A nanobody against a bacterial glycoside hydrolase family 65 C-terminal domain-containing protein

Target sequence: MAPHVGRGGWTWYTGSAGWMYRFVVESLLGLRLEGNRLRIEPCLPADWKAFTVHYRFRETVYHIVVQLIPPASSDQRLSVDGHDEAGMAVQLVDDRLEHWVKVRVQAVSP

Starting nanobody sequence: QVQLVESGGGLVQPGRSLRLSCAASGYTDPDNVSAWYRQAPGKQRELVASIDFLDNPLYADSVKGRFTISRDNGKNTVYLQMNSLKPEDTAVYYCNVDFGKYWGQGTQVTVSS

The predicted pose of the binder on its target:
Amino acid sequence: MAPHVGRGGWTWYTGSAGWMYRFVVESLLGLRLEGNRLRIEPCLPADWKAFTVHYRFRETVYHIVVQLIPPASSDQRLSVDGHDEAGMAVQLVDDRLEHWVKVRVQAVSP
Amino acid sequence: QVQLVESGGGLVQPGRSLRLSCAASGYTDPDNVSAWYRQAPGKQRELVASIDFLDNPLYADSVKGRFTISRDNGKNTVYLQMNSLKPEDTAVYYCNVDFGKYWGQGTQVTVSS
């Protein structure tokens, strides 16, 4: 599935290729699953601005929207369903609901 | 205080169209995600459509090609255009904004002859 270029961002539609989906997400976008804890540590330049990943965990979907902020910004944060988390990781649960994850994370310096 | 005002629901015949609106007040974050969900009696709530702050939409398979999500940032309003309505679309439709943080009270859509 190709990214949608030229509209101010990238959206990844990854619903049907399970092992490839996970491999791409961990290797390309910096989303790493450790047990049931998903860490979000992209190593991307600011030119990407933002990206969206619809992450399936068993019967539960996490809609993850990552906004890349300037390297000098101190406003890194992650929230799940409007509630801030202490770190840059999501504790995944299989509650068969849909969850929204808002991530603001520093871009890498050029 | 954030308030969401939903409108546009009602009773319609199959094949007709409705346009739902969700006007937000007390909320001005341009980096938000807005979505429409629906819940029919005896069924799980399901995502119908979402639109991110880059105007990228996402649709449930059951509504692709028939429903269109859009927004007007000048009016702080999110829309759901529902064409070719079917009885299976009968549900309470809920809007939410800011990544699911704020929800409306819901509006009934009934598709019946």

The site on this bacterial protein consists mainly of strands, where target Ala50, Val65 and Trp100 offer nonpolar surface among the polar Gln67, Glu98 and Lys102. A target loop adds Asp81, Gly82 and Asp84. The starting nanobody uses all three complementarity-determining regions (CDRs) and part of its framework, with its Val33, Tyr37, Ser50 and Phe99 all meeting target Trp100.

All structures and effects described here come from computation, not experiment. Numbering is sequential along each chain and follows no antibody scheme. Every variant is made by editing the current lead, the best nanobody so far.

The first variant combines p.Asp31Ser in CDR1 with p.Phe53Asn and p.Leu54Ile in CDR2, and is predicted to impair binding. In the starting design, Asp31 hydrogen-bonds to target Gln67, Phe53 rests on target Ala50 and Val65, and Leu54 lies against target Gly8 and Gly9. The variant cannot be placed reliably on the target. Replacing an aromatic ring with a small amide over a nonpolar patch is a plausible cost, though no edit is isolated.

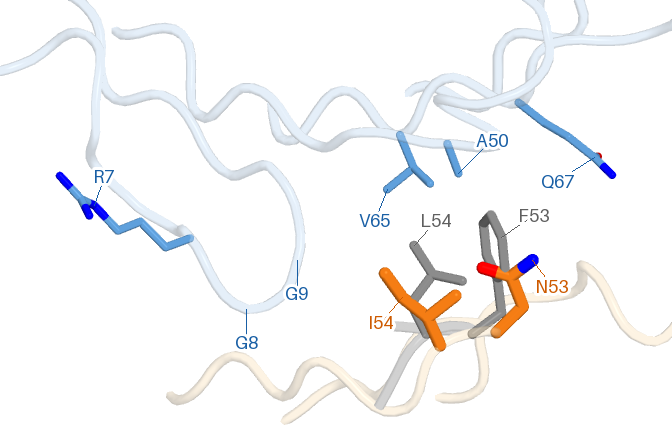
Edits p.Leu54Ile and p.Phe53Asn near target Gly8, Ala50 and Val65, with old side chains gray, new ones orange and target residues blue. These views use one predicted model apiece and draw its polar contacts as dashes; the text goes by what most predictions agree on, which may be fewer bonds.

With p.Asp29Val in CDR1 and p.Leu54Phe and p.Leu58Phe in CDR2, the predicted effect is negative. Valine cannot keep the salt bridge from Asp29 to target Lys102, and bulkier rings replace the leucines beside target Gly8 and Gly9 and target His54 and His63. No dependable model emerges to separate lost charge from poor fit.

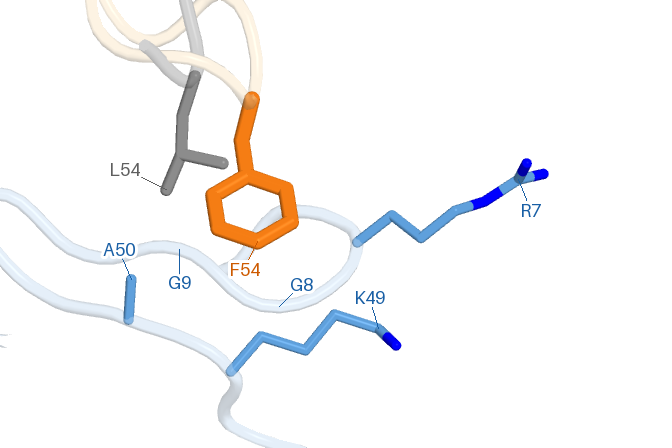
Edit p.Leu54Phe beside target Arg7, Gly8 and Gly9.

Together, p.Asp31Gly, p.Ala35Asp and p.Leu54Asn leave predicted binding about the same. The nanobody sits differently on the target. Gly31 gives up the hydrogen bond to target Gln67, while CDR1 position 35, previously without a lasting contact, forms a salt bridge with target Lys102. Asn54 hydrogen-bonds to the backbone of target Arg7 and Gly8. Gains and losses may cancel, and the starting design remains the current lead.

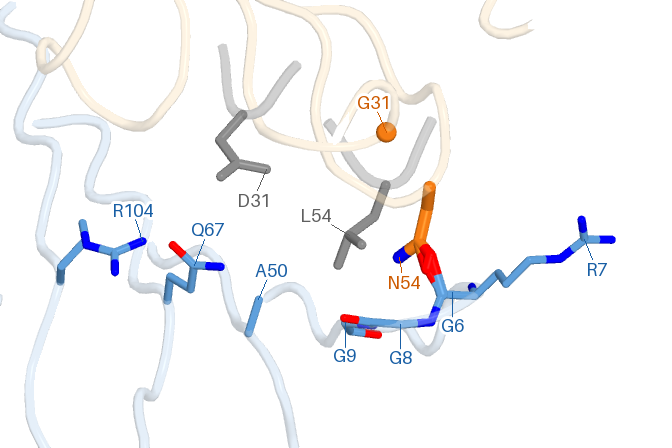
Edits p.Leu54Asn and p.Asp31Gly with target Arg7, Gly8 and Gln67.

The single CDR2 edit p.Asn56Asp gives a poorer predicted binder. Asn56 hydrogen-bonds to target Thr11, whereas the variant has no well-defined placement. Aspartate is similar in shape but adds a charge and lacks the amide's hydrogen-bond donor, either of which could matter in this setting.

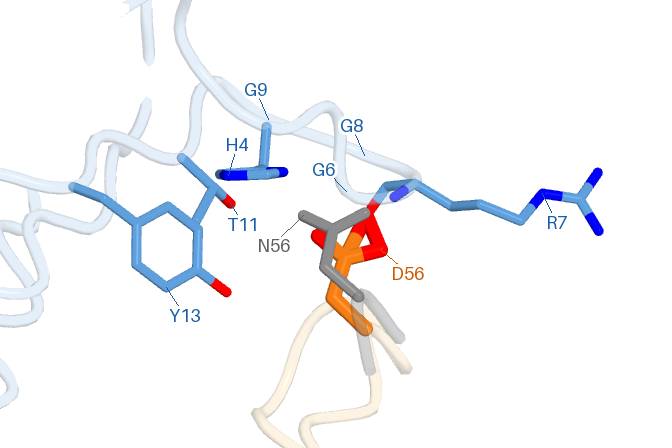
Edit p.Asn56Asp near target Gly6 and Thr11.

A variant spanning all three CDRs, with p.Val33Thr, p.Asn56Val and p.Phe99Leu, is predicted to destabilize the complex. It adds a hydroxyl where Val33 meets target Trp100, removes the amide bonded to target Thr11, and shrinks the side chain covering target Val65, Trp100 and Lys102. Any of these might contribute, since the new arrangement is unresolved.

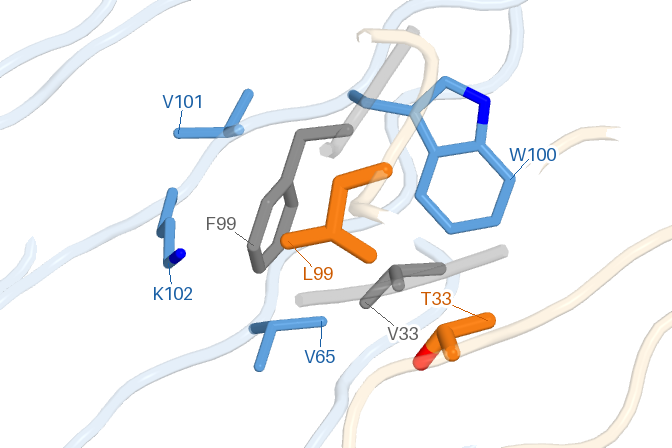
Edits p.Phe99Leu and p.Val33Thr with target Val65, Trp100 and Lys102.

For p.Val33Pro alone, the predicted effect is negative. Valine lies against target Trp100, but no trustworthy geometry is found with proline. Proline restricts the backbone and has no amide hydrogen, so it may distort this part of CDR1.

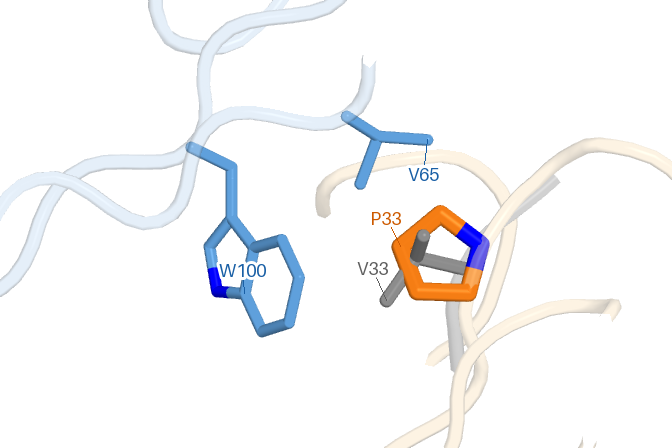
Edit p.Val33Pro beside target Val65 and Trp100.

Combining p.Val33Ile, p.Leu54Arg and p.Asn56Leu is predicted to impair binding. The edits add bulk at target Trp100, put a long cation where leucine meets the target glycines, and remove the hydrogen-bonding partner of target Thr11. The modelled complex is too uncertain to show which matters.

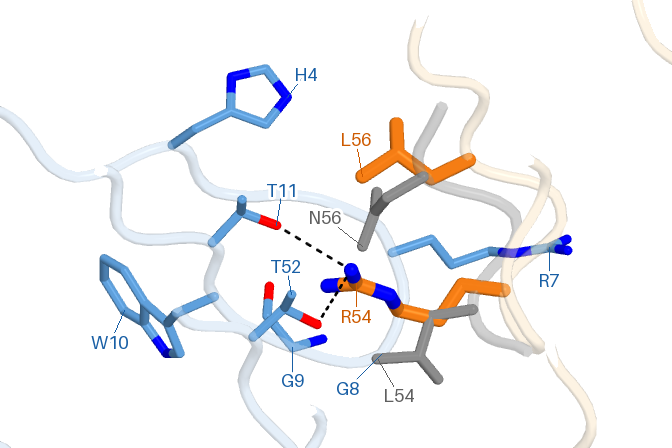
Edits p.Leu54Arg and p.Asn56Leu near target Gly8, Gly9 and Thr11.

Combining p.Leu54Asn and p.Asn56Asp with p.Gly100Ala in CDR3 is predicted to improve binding greatly. Asn54 trades leucine's packing on the target glycines for a hydrogen bond to the backbone of target Arg7. Asp56 loses the bond to target Thr11 and only grazes target Gly6. Where Gly100 has no lasting contact, Ala100 fits against target Asp81 and Trp100. The framework also engages further: Tyr37 and Gln44 hydrogen-bond to the backbone of target Glu98 and Asp95, respectively, and Leu47 reaches target Trp100.

Alanine's methyl group may fill a small space and stiffen CDR3, while asparagine suits exposed backbone, but the credit cannot be divided. All three edits pass into the current lead, including one that was unfavorable alone.

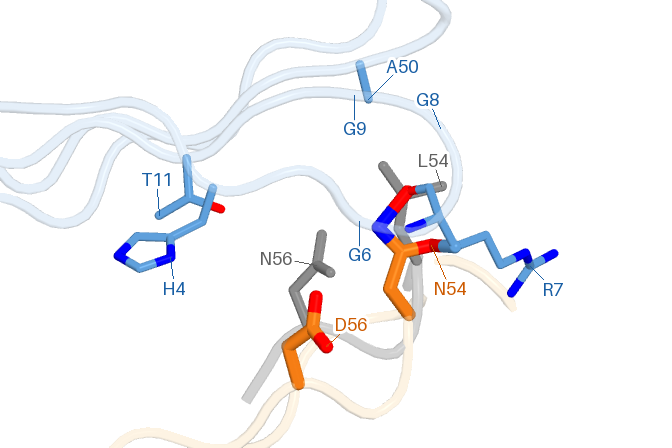
Edits p.Leu54Asn and p.Asn56Asp near target Gly6, Arg7 and Thr11.

On this background, p.Phe99Trp makes a much poorer predicted binder. Phe99 lies across target Val65, Trp100 and Lys102, and the larger indole may not fit among them. The variant yields no reliable structure in which to check this.

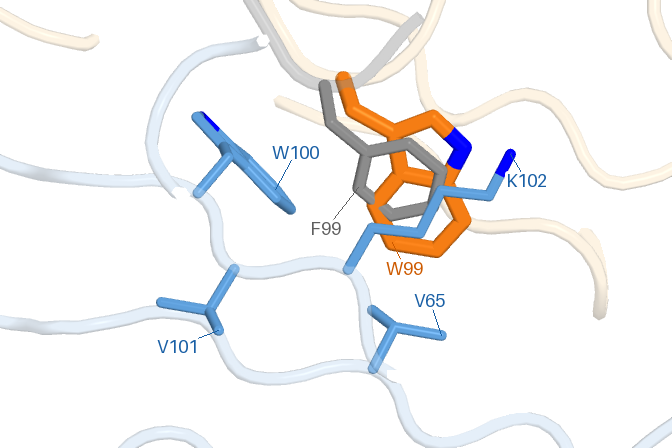
Edit p.Phe99Trp among target Val65, Trp100 and Lys102.

The set p.Asp31Ser, p.Ser50Pro and p.Phe53Leu is predicted to destabilize the complex strongly. Asp31 now only brushes target Gln67, but in CDR2 Ser50 sits against target Trp100 and Phe53 covers target Ala50 and Val65. A constrained backbone and reduced nonpolar cover are possible causes, although the variant's own contacts are uncertain.

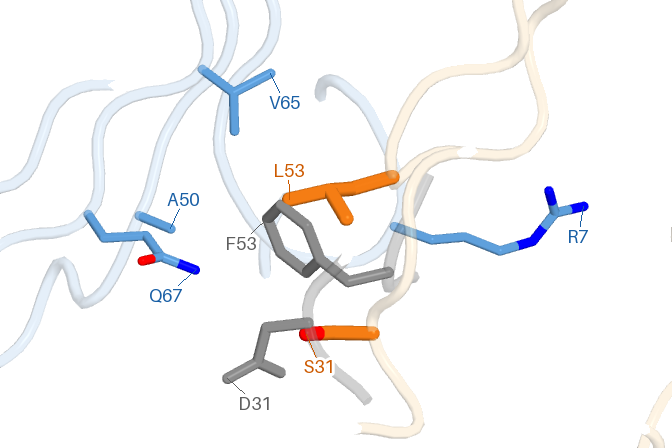
Edits p.Phe53Leu and p.Asp31Ser with target Ala50, Val65 and Gln67.

Three adjacent CDR3 edits, p.Asp98Asn, p.Phe99Leu and p.Ala100Asn, have a large negative predicted effect. The salt bridge from Asp98 to target Lys102 dwindles to a faint contact, and Leu47 leaves target Trp100. Leu99 keeps the partners of phenylalanine, and Asn100 even adds a hydrogen bond to target Asp81. That bond apparently cannot offset the other changes, which include a lost charge pair and a lost aromatic ring.

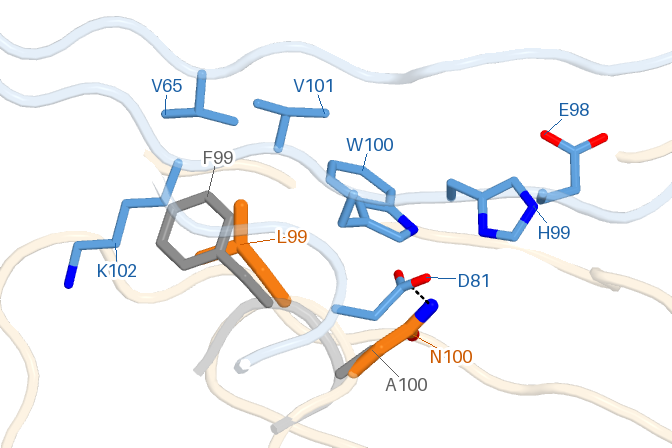
Edits p.Phe99Leu and p.Ala100Asn with target Val65, Asp81, Trp100 and Lys102.

The variant carrying p.Asp31Ile, p.Val33Arg and p.Ala100Gly is predicted to impair binding severely. Ile31 settles against target Gln67 and gains a backbone hydrogen bond with target Lys102, and Arg33 still meets target Trp100. Gly100, however, loses alanine's packing and only skims target Asp81 and Gly82. The framework also loses its bonds to the backbone of target Glu98 and Asp95, and Gln44 parts from target Leu97. The missing methyl or the long, charged arginine could be responsible.

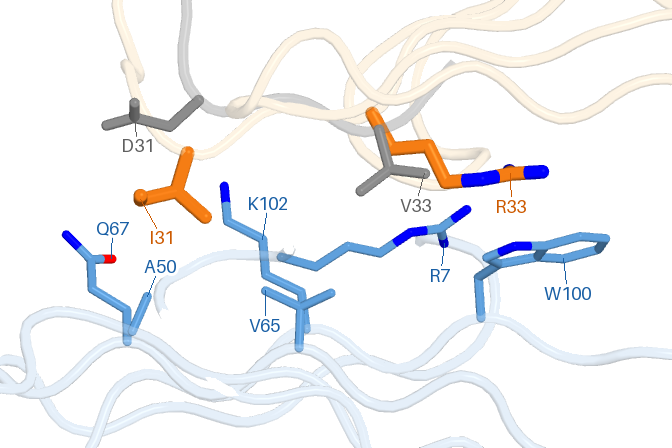
Edits p.Val33Arg and p.Asp31Ile with target Gln67, Trp100 and Lys102.

Made alone, p.Asp31Ile is predicted to stabilize the complex, and it joins the current lead. Isoleucine packs against target Gln67, which aspartate hardly reaches, and Phe99 extends its contacts to target Val101. A branched hydrocarbon probably serves better here than a carboxylate with no firm partner. The same framework contacts disappear as in the preceding variant, so they seem dispensable, and that variant's decline points to Arg33, Gly100 or both.

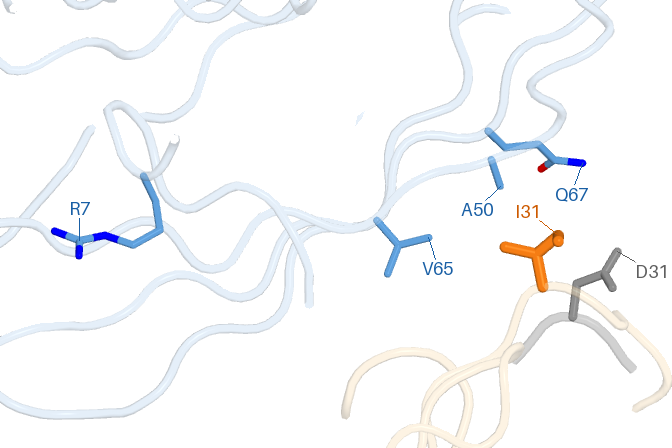
Edit p.Asp31Ile near target Val65 and Gln67.

When p.Val33Pro is made in this new setting, the predicted effect is strongly negative. Proline still touches target Trp100, but Asp29 loses its salt bridge to target Lys102 and Leu47 loses contact with target Trp100. These indirect losses suggest that proline shifts the loop or the seating of the nanobody.

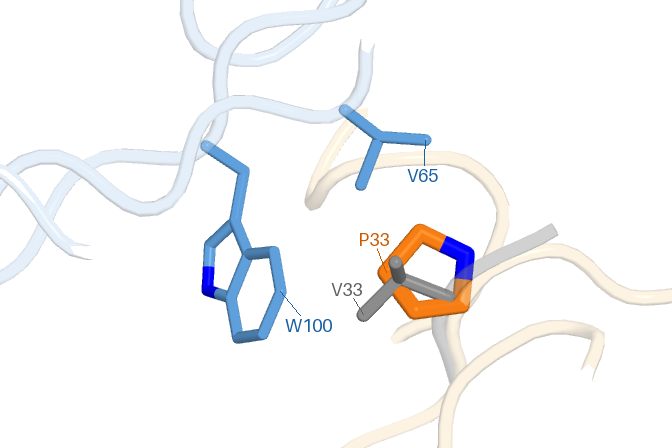
Edit p.Val33Pro with target Val65 and Trp100.

The edit p.Phe99Gly produces a far poorer predicted binder. Packing across target Val65, Trp100, Val101 and Lys102 gives way to glancing contacts with target Asp81, Gly82 and Trp100, and Leu47 again leaves that tryptophan. Removing the ring probably empties the center of the interface and loosens CDR3.

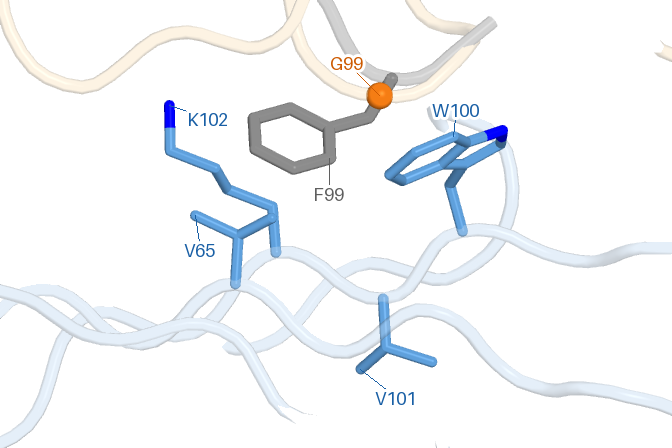
Edit p.Phe99Gly among target Val65, Trp100, Val101 and Lys102.

At the same position, p.Phe99Tyr is predicted to destabilize the complex greatly. Tyrosine adds only a hydroxyl to the ring that covers target Val65 and Trp100, yet no credible binding geometry results. The hydroxyl may lack room or a hydrogen-bonding partner. Together with the tryptophan and glycine results, this suggests a space closely matched to phenylalanine.

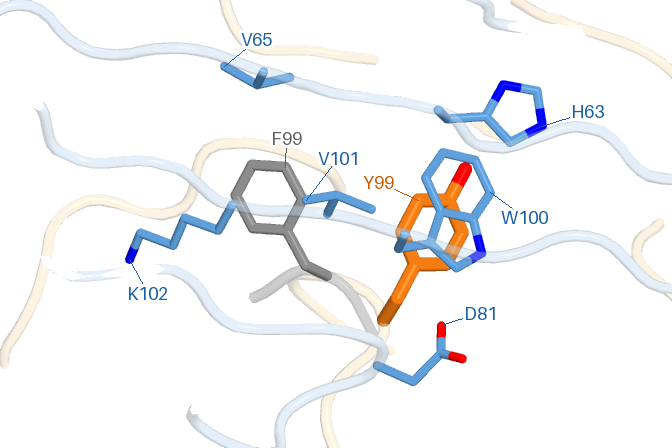
Edit p.Phe99Tyr, laid onto the earlier design's pose, near target Val65, Trp100 and Lys102.

The CDR3 edit p.Lys101Arg has a positive predicted effect and is kept. Lysine simply rests against target Gly82. Arginine retains that contact, hydrogen-bonds to the same glycine's backbone and forms a salt bridge with target Asp84, while Phe99 gains a main-chain hydrogen bond with target Gly82. As the charge is unchanged, the advantage likely lies in the reach and multiple donors of the guanidinium group.

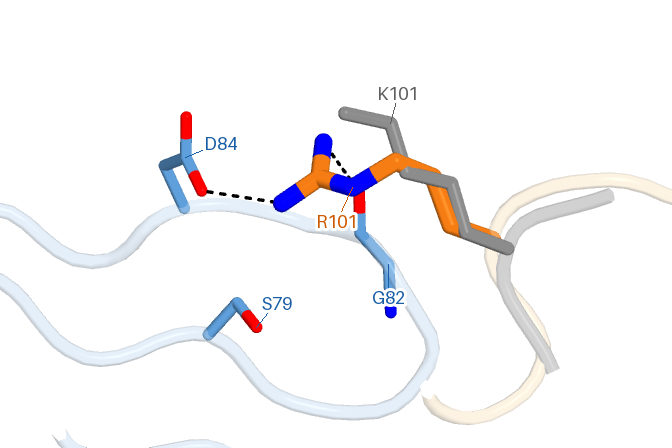
Edit p.Lys101Arg beside target Ser79, Gly82 and Asp84.

The best design overall carries p.Asp31Ile, p.Leu54Asn, p.Asn56Asp, p.Gly100Ala and p.Lys101Arg. It is a far better predicted binder than the starting nanobody, and its interface is modelled with confidence.

Final sequence: QVQLVESGGGLVQPGRSLRLSCAASGYTDPINVSAWYRQAPGKQRELVASIDFNDDPLYADSVKGRFTISRDNGKNTVYLQMNSLKPEDTAVYYCNVDFARYWGQGTQVTVSS

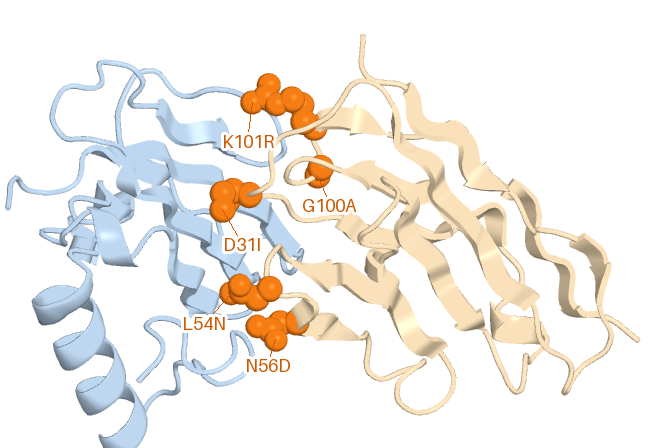
The whole final complex, with the target pale blue, the nanobody pale orange and side chains that differ from the start as orange spheres.

The predictions favor a binder that surrounds target Trp100 and covers target Val65 with closely fitted side chains. Nanobody Phe99 is central, with Val33, Tyr37, Leu47, Ser50 and a small Ala100 around the tryptophan, Phe53 over target Ala50 and Val65, and a nonpolar Ile31 against target Gln67. Complementary charges complete the interface: Asp29 and Asp98 pair with target Lys102, and Arg101 engages target Asp84 and the backbone of target Gly82. Nanobody Asn54 and Asp56 accompany a large predicted gain but are not among the final contacts, so their role is uncertain.

The predictions argue most directly against tryptophan, tyrosine or glycine at nanobody position 99, and against proline at position 33. Replacing nanobody Phe53 or Ala100, or removing either acidic partner of target Lys102, also appears unfavorable, although that evidence comes only from combined edits.